Client: The target is the Bacteriophage T5 Orf172 DNA-binding domain-containing protein from Trichomonas vaginalis, or possibly one domain of it. The binder is a 68-residue minibinder.

Target sequence: MISVRFYGTTAYLIDKSLIPIVLLWIDPVVGYNFITYGSFDTERCSEGLLYIVQKPKDFNTKRYKIGRTYNITQRYDSTVNRVKVVFVNDMRAAETELLEVFEKMYGAPIKGKETFEVDEIDKAIKLFDEVAEKYM

Starting binder sequence: SEEARRARIQELKRFIRSLQKIYNALVAEANKASQAGDKKDVKAAEDMDDIVLMLMRAIIQGINQLRQ

Backbone model:
Amino acid sequence: MISVRFYGTTAYLIDKSLIPIVLLWIDPVVGYNFITYGSFDTERCSEGLLYIVQKPKDFNTKRYKIGRTYNITQRYDSTVNRVKVVFVNDMRAAETELLEVFEKMYGAPIKGKETFEVDEIDKAIKLFDEVAEKYM
Amino acid sequence: SEEARRARIQELKRFIRSLQKIYNALVAEANKASQAGDKKDVKAAEDMDDIVLMLMRAIIQGINQLRQ
């Protein structure tokens, strides 16, 4: 039984043994490939996660990191604050546009290409959402 | 038919939007569990994250197949 917690309550999503049936319902080719090979080939996937995070060293500062990943929990451990995470259908294109938009708004990135000093994070989240919506 | 294909794509889009909300809730639960030092709850939320992410990937691949 797969379960999900919301504010201290547990909700059941789906039994793990039913996942192949759900995949076949979504798409027979996708479901067949999962049953046959046991996983998805992420090497050729364009879809993924677009994110804003803040690492513990940057807590209580205006520094935020943006990026893309196939899986946020594999990329960052739970000590990282996941400020915003959105699933998009082309994460490389979405990240390229997001970096351009953030550089225009907040200036050159700090410490490499992906960290920005953001005056007001609520406005940055709105800007992030505007970019991500183009790729949904 | 083209009408049936468009309706299926819209159905899958509604499903992925619902999954995005669940994914966001799981991310929030993982953040809360980490702040409380509850490693068991962090692990549980992250395991569910992986399942929801897999379902969202499957939906996008299904939509792409329908658009070919």
């Amino acid at each position: 039984m797969i379960s999900v917690r919301f504010y201290g309550t547990t909700a059941y999503l789906i039994d793990k043994s039913l996942i192949p049936i759900v995949l076949l319902w979504i798409d027979p080719v996708v479901g067949y490939n999962f049953i046959t090979y046991g996983s998805f080939d992420t090497e050729r996937c364009s879809e993924g996660l677009l994110y804003i995070v803040q690492k513990p060293k940057d807590f209580n500062t205006k520094r935020y990191k943006i990026g893309r990943t196939y899986n946020i929990t594999q990329r960052y451990d739970s000590t990282v604050n996941r400020v915003k995470v959105v699933f998009v259908n082309d994460m490389r294109a979405a990240e390229t546009e997001l970096l351009e938009v953030f550089e225009k708004m907040y200036g050159a990135p700090i410490k490499g290409k992906e960290t920005f000093e953001v005056d007001e994070i609520d406005k940055a989240i709105k800007l992030f959402d505007e970019v991500a919506e183009k790729y949904m | 038919s083209e009408e049936a294909r468009r309706a299926r794509i819209q159905e899958l889009k509604r499903f992925i939007r619902s999954l995005q909300k669940i994914y966001n809730a799981l991310v929030a639960e993982a953040n809360k569990a980490s702040q409380a030092g509850d490693k068991k709850d962090v692990k549980a939320a992250e395991d569910m994250d992986d399942i929801v992410l897999m379902l969202m990937r499957a939906i996008i691949q299904g939509i792409n197949q329908l658009r070919q």

What does the site look like?

Consultant: The binder's two helices lie across helices, strands and loops of the target. The target offers hydrophobic side chains, including W25, I26, V85 and F87, alongside polar and charged ones such as D27, E47, T73 and R82. Every structure and every effect on binding here is computed by a model rather than measured.

Client: The first step changes the binder's Q to R at position 65. What happens?

Consultant: Predicted affinity is much higher, and this becomes the best design so far. Q65, in the second helix, only grazes the target's D27. R65 forms a salt bridge with D27 and also rests against the target's V29. A long, positive side chain probably suits this acidic spot.

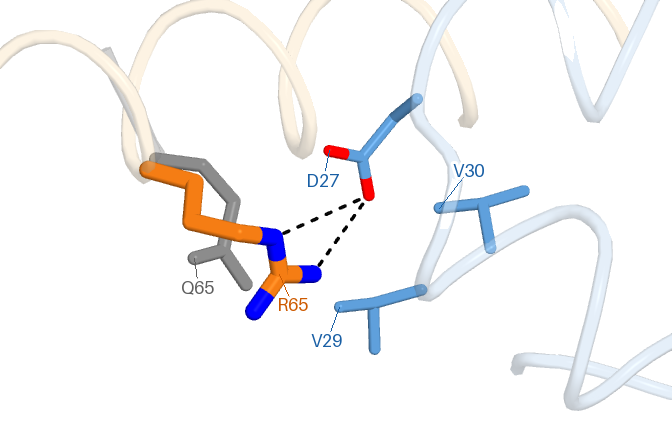
Q to R at position 65 near target D27, V29 and V30, with the old side chain gray, the new one orange and target residues blue. Here and below, any dashes link polar atoms that lie close in one sampled model; a bond that most other predictions lack is treated as absent in the text.

Client: Keeping R65, what about D to R at position 41?

Consultant: Predicted binding is essentially unchanged, so D41 stays. The aspartate has no steady partner, whereas arginine reaches the target's Y7. An added contact need not bring an advantage.

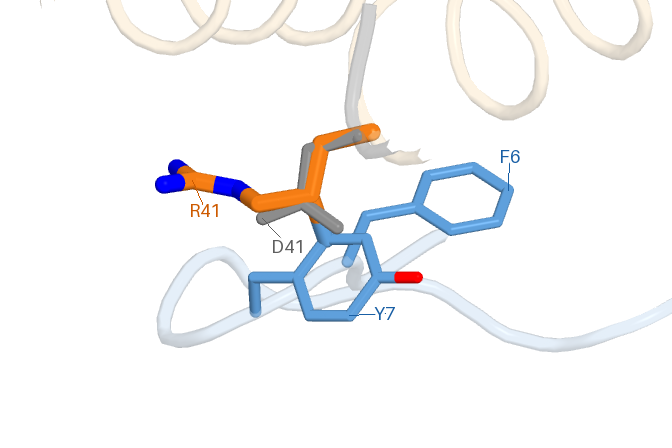
D to R at position 41, with target F6 and Y7.

Client: And V to E at position 27 together with R to L at position 65?

Consultant: The pair is expected to reduce affinity sharply and is dropped. The model cannot place this binder reliably, so its new contacts are unknown. Leucine cannot keep the salt bridge to the target's D27, a plausible cause, but the glutamate replacing V27 near the target's R82 and V85 may also contribute.

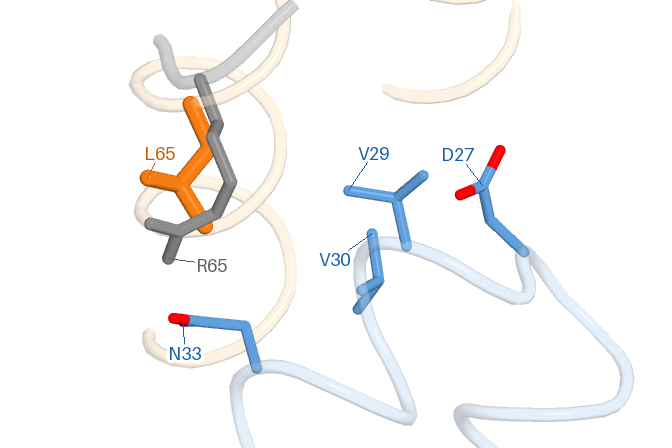
R to L at position 65, with target D27, V29, V30 and N33.

Client: What does V to Y at position 27 do?

Consultant: Predicted affinity holds about level, and V27 is retained. Tyrosine in this first-helix position hydrogen bonds to the backbone of the target's D77 and V80 and lies against N81 and R82. However, the binder's E46 loses its salt bridge to R82, so gains and losses may cancel.

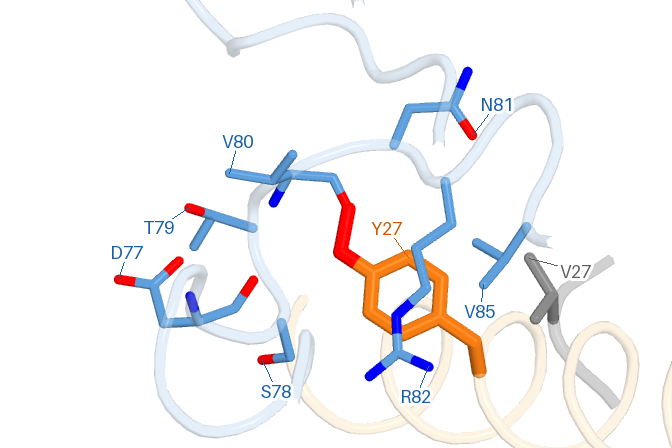
V to Y at position 27, with target D77, V80, N81 and R82.

Client: How about V to E at position 42 with G to V at position 62?

Consultant: That is a large predicted loss, and neither is kept. The binder's E42 hydrogen bonds to the target's S78, which valine only brushed, while V62 presses against the target's I26 and D27. Meanwhile the binder's R8 and E11 lose contact with the target's W25. Bulk in place of glycine may disturb that corner, though this step cannot separate the substitutions.

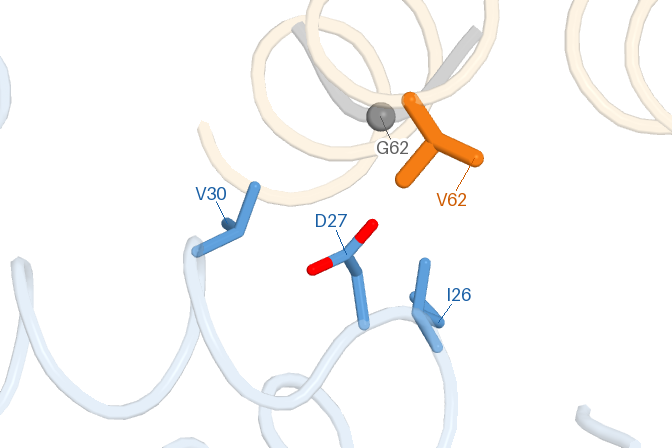
G to V at position 62, with target I26, D27 and V30.

Client: What follows from R to E at position 65?

Consultant: It is predicted to diminish binding greatly, so R65 stays. The salt bridge gives way to a negative charge close to the target's negative D27. With arginine also far ahead of neutral glutamine, charge complementarity is the likely explanation at this position.

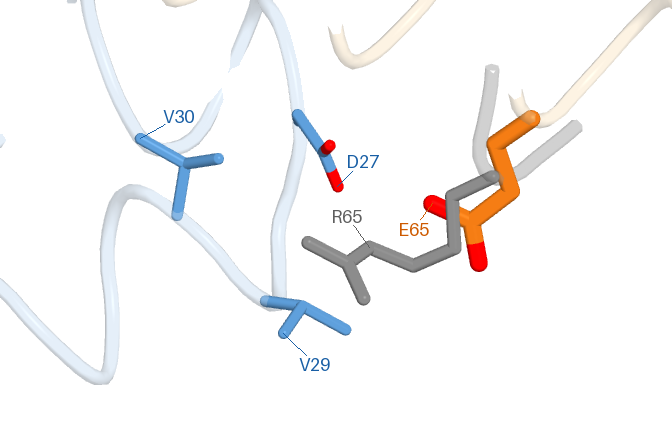
R to E at position 65, with target D27, V29 and V30.

Client: And Y to V at position 23?

Consultant: Predicted affinity is lower, and the tyrosine is retained. From the first helix, its ring lies against the target's strand residues L49 and V85. Valine makes no steady contact, and the binder's L53 also loses touch with the target's N71 and F87. Valine is hydrophobic but apparently too short to span the gap.

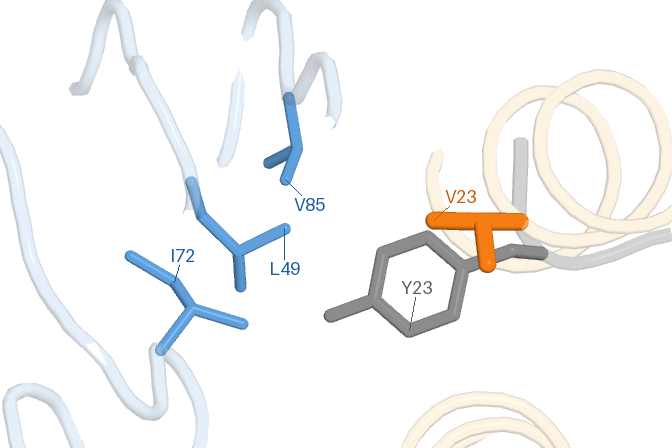
Y to V at position 23, with target L49, I72 and V85.

Client: The next step pairs S to N at position 34 with Q to D at position 61. How does it fare?

Consultant: Modelled affinity is much lower, so both are set aside. The binder's N34 still hydrogen bonds to the target's S78, though no longer to its backbone. D61 keeps the contact with the target's V30, loses F40 and brings a negative charge near E47. Repulsion is a reasonable suspect, but neither substitution is assessed alone.

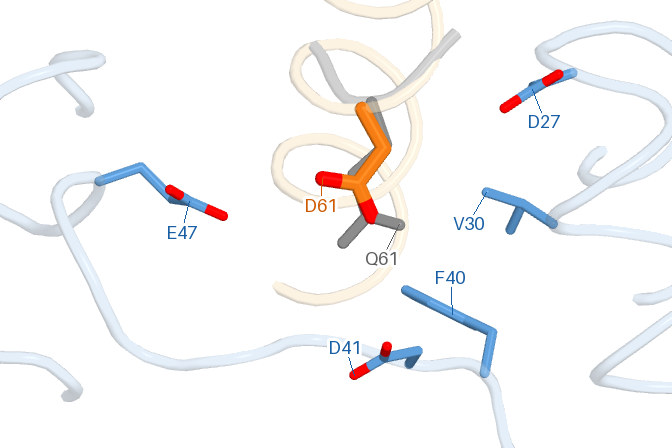
Q to D at position 61, with target V30, F40 and E47.

Client: What about Q to L at position 20?

Consultant: This is expected to reduce affinity, and Q20 stays. The glutamine lies against the target's F87 and hydrogen bonds to its backbone. Leucine touches the neighboring V86 instead, and its side chain cannot hydrogen bond. This stretch of target strand seems to want a polar partner.

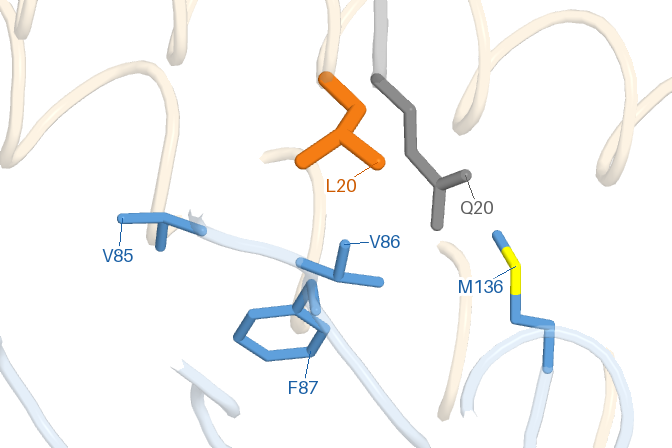
Q to L at position 20, with target V85, V86 and F87.

Client: And R to L at position 8 plus A to Q at position 58?

Consultant: A large predicted loss rules the pair out. No dependable arrangement of the complex emerges, so only the old contacts offer clues. The binder's R8 hydrogen bonds to the backbone of the target's W25 and I26, which leucine's side chain cannot do. The binder's A58 nestles against the target's I26 and F40, where glutamine may fit poorly. Either could be responsible.

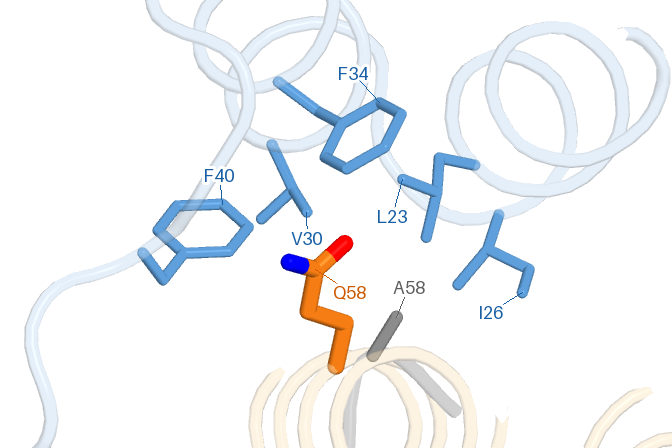
A to Q at position 58, with target L23, I26, V30, F34 and F40.

Client: What does N to T at position 24 change?

Consultant: Expected affinity is about the same, so N24 remains. Asparagine skims the target's V85, and threonine sits just as loosely by K84, V85 and V86. The binder's D50 loses hydrogen bonds to the target's N71 and T73, with no evident net cost.

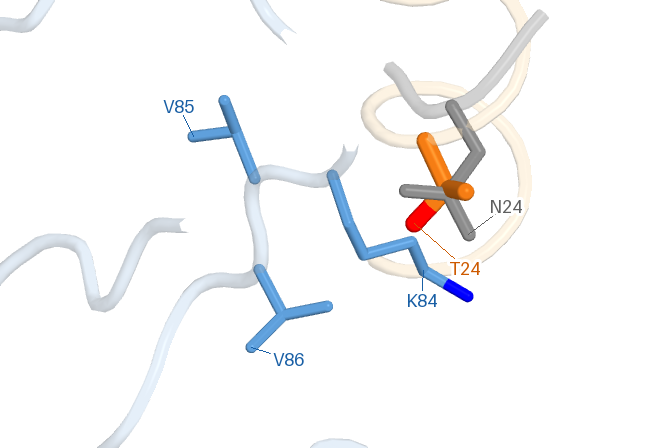
N to T at position 24, with target K84, V85 and V86.

Client: How about L to W at position 12 with Y to V at position 23?

Consultant: Together they are predicted to diminish binding severely, and neither carries forward. The binder has no reliable placement from which to read contacts. The drop exceeds that for V23 alone, suggesting that tryptophan adds harm, perhaps by crowding the spot where the binder's L12 meets the target's W25 and I26.

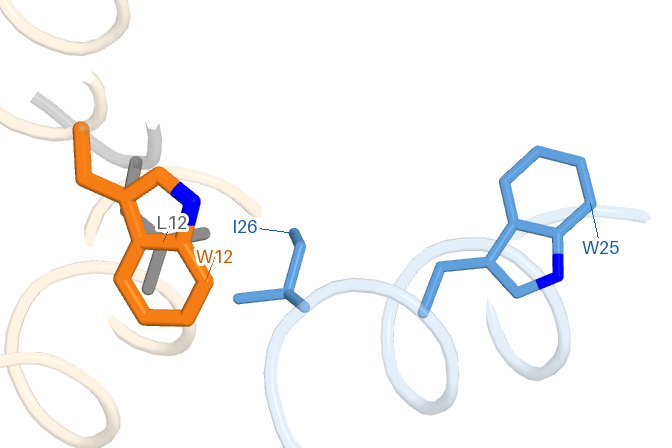
L to W at position 12, with target W25 and I26.

Client: And A to R at position 58 with I to V at position 60?

Consultant: Predicted affinity is lower, leaving the best design so far unchanged. The binder's R58 still meets the target's F40 but trades I26 for L23 and V30. V60 keeps isoleucine's target partners, E47 and F87. Elsewhere, the binder's I16, M48 and M54 each lose a hydrophobic contact. The bulky arginine may shift the fit, although the shorter valine could share the blame.

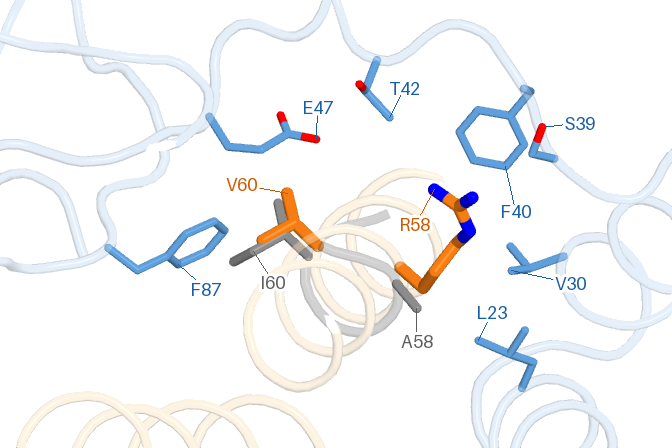
A to R at position 58 and I to V at position 60, with target L23, V30, F40, E47 and F87.

Client: What about D to M at position 49?

Consultant: It is predicted to boost binding substantially, so M49 joins R65 in the best design so far. The aspartate, in the second helix, has no steady target contact. Methionine reaches the target's T73, and the binder's V27 settles against the target's V85. A flexible, nonpolar chain can cover threonine's methyl group, which may explain the gain.

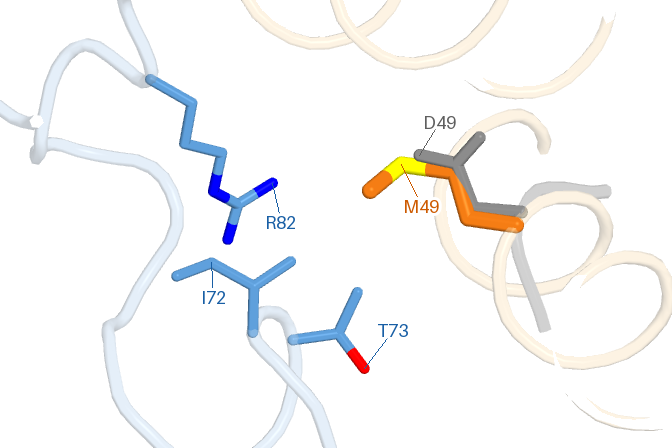
D to M at position 49, with target I72, T73 and R82.

Client: On that design, what does R to K at position 17 do?

Consultant: Computed binding hardly moves, and R17 is kept. Arginine forms a salt bridge with the target's E133, while lysine finds no steady partner. This bridge appears to matter much less than the one made by the binder's R65.

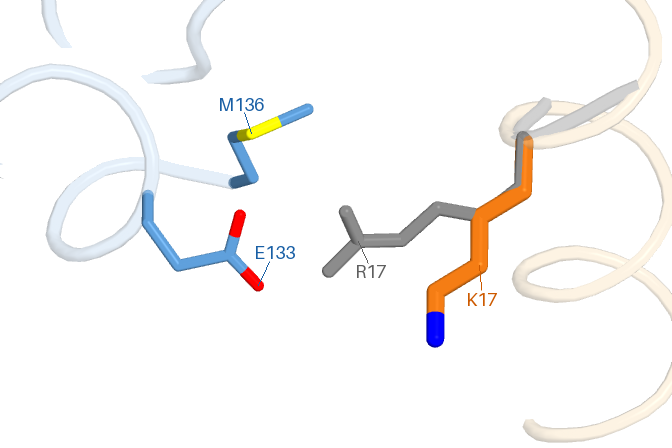
R to K at position 17, with target E133 and M136.

Client: And V to R at position 42?

Consultant: The result is a predicted loss, so V42 stays. Arginine makes fuller contact with the target's S78 than valine does, but the binder's S34 loses its close fit there, and V27 loses contact with the target's R82. The longer side chain may unsettle its neighbors along this target loop.

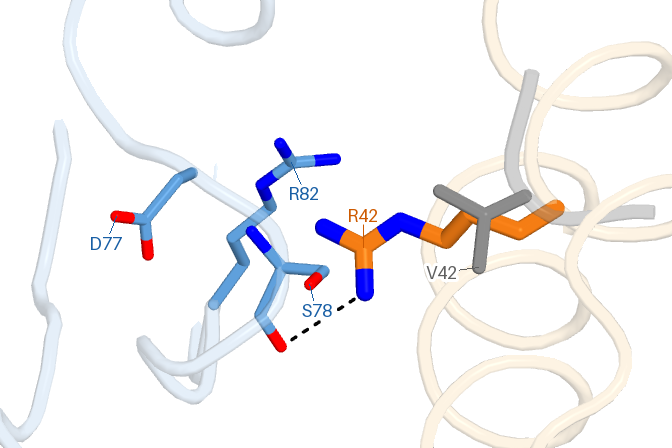
V to R at position 42, with target D77, S78 and R82.

Client: What about I to S at position 59 with I to Q at position 60?

Consultant: The pair is expected to enhance affinity, and both are kept. The binder's S59 only brushes the target's I26, which isoleucine rested against. Q60 retains the target's E47 and F87 and adds N89. Nearby, the binder's R57 gains contact with E47 and its Q61 hydrogen bonds to it. Glutamine may suit this polar edge, but the credit belongs to the pair.

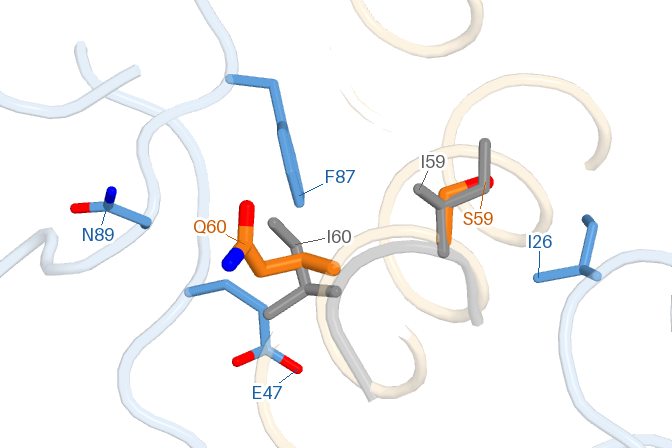
I to S at position 59 and I to Q at position 60, with target I26, E47, F87 and N89.

Client: Which design ranks highest overall?

Consultant: The one carrying M49, S59, Q60 and R65, whose predicted affinity is much higher than that of the starting design.

Its sequence: SEEARRARIQELKRFIRSLQKIYNALVAEANKASQAGDKKDVKAAEDMMDIVLMLMRASQQGINRLRQ

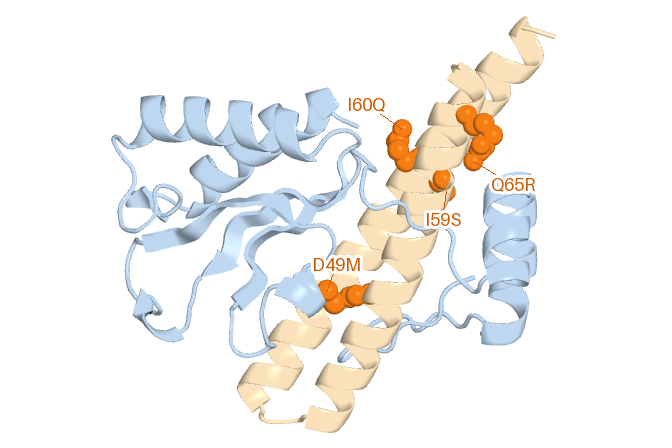
The whole final complex, with the target pale blue, the binder pale orange and side chains that differ from the start as orange spheres.

Client: So what does this target want from a binder?

Consultant: The predictions most clearly favor a long positive side chain at binder position 65, facing the target's D27, and a flexible nonpolar one at 49, against the target's T73. They also favor a large aromatic residue at 23, reaching the target's V85, and a hydrogen-bonding glutamine at 20, beside the backbone of the target's F87. Paired substitutions give less certain support for combining S59 with Q60 and for keeping the binder's R8, L12 and Q61, with small residues at 58 and 62.

The predictions disfavor negative charge near the target's D27 and possibly E47, as well as arginine at binder position 42. Binder positions 17, 24, 27 and 41 each tolerate the single substitution tried there, but without a predicted gain.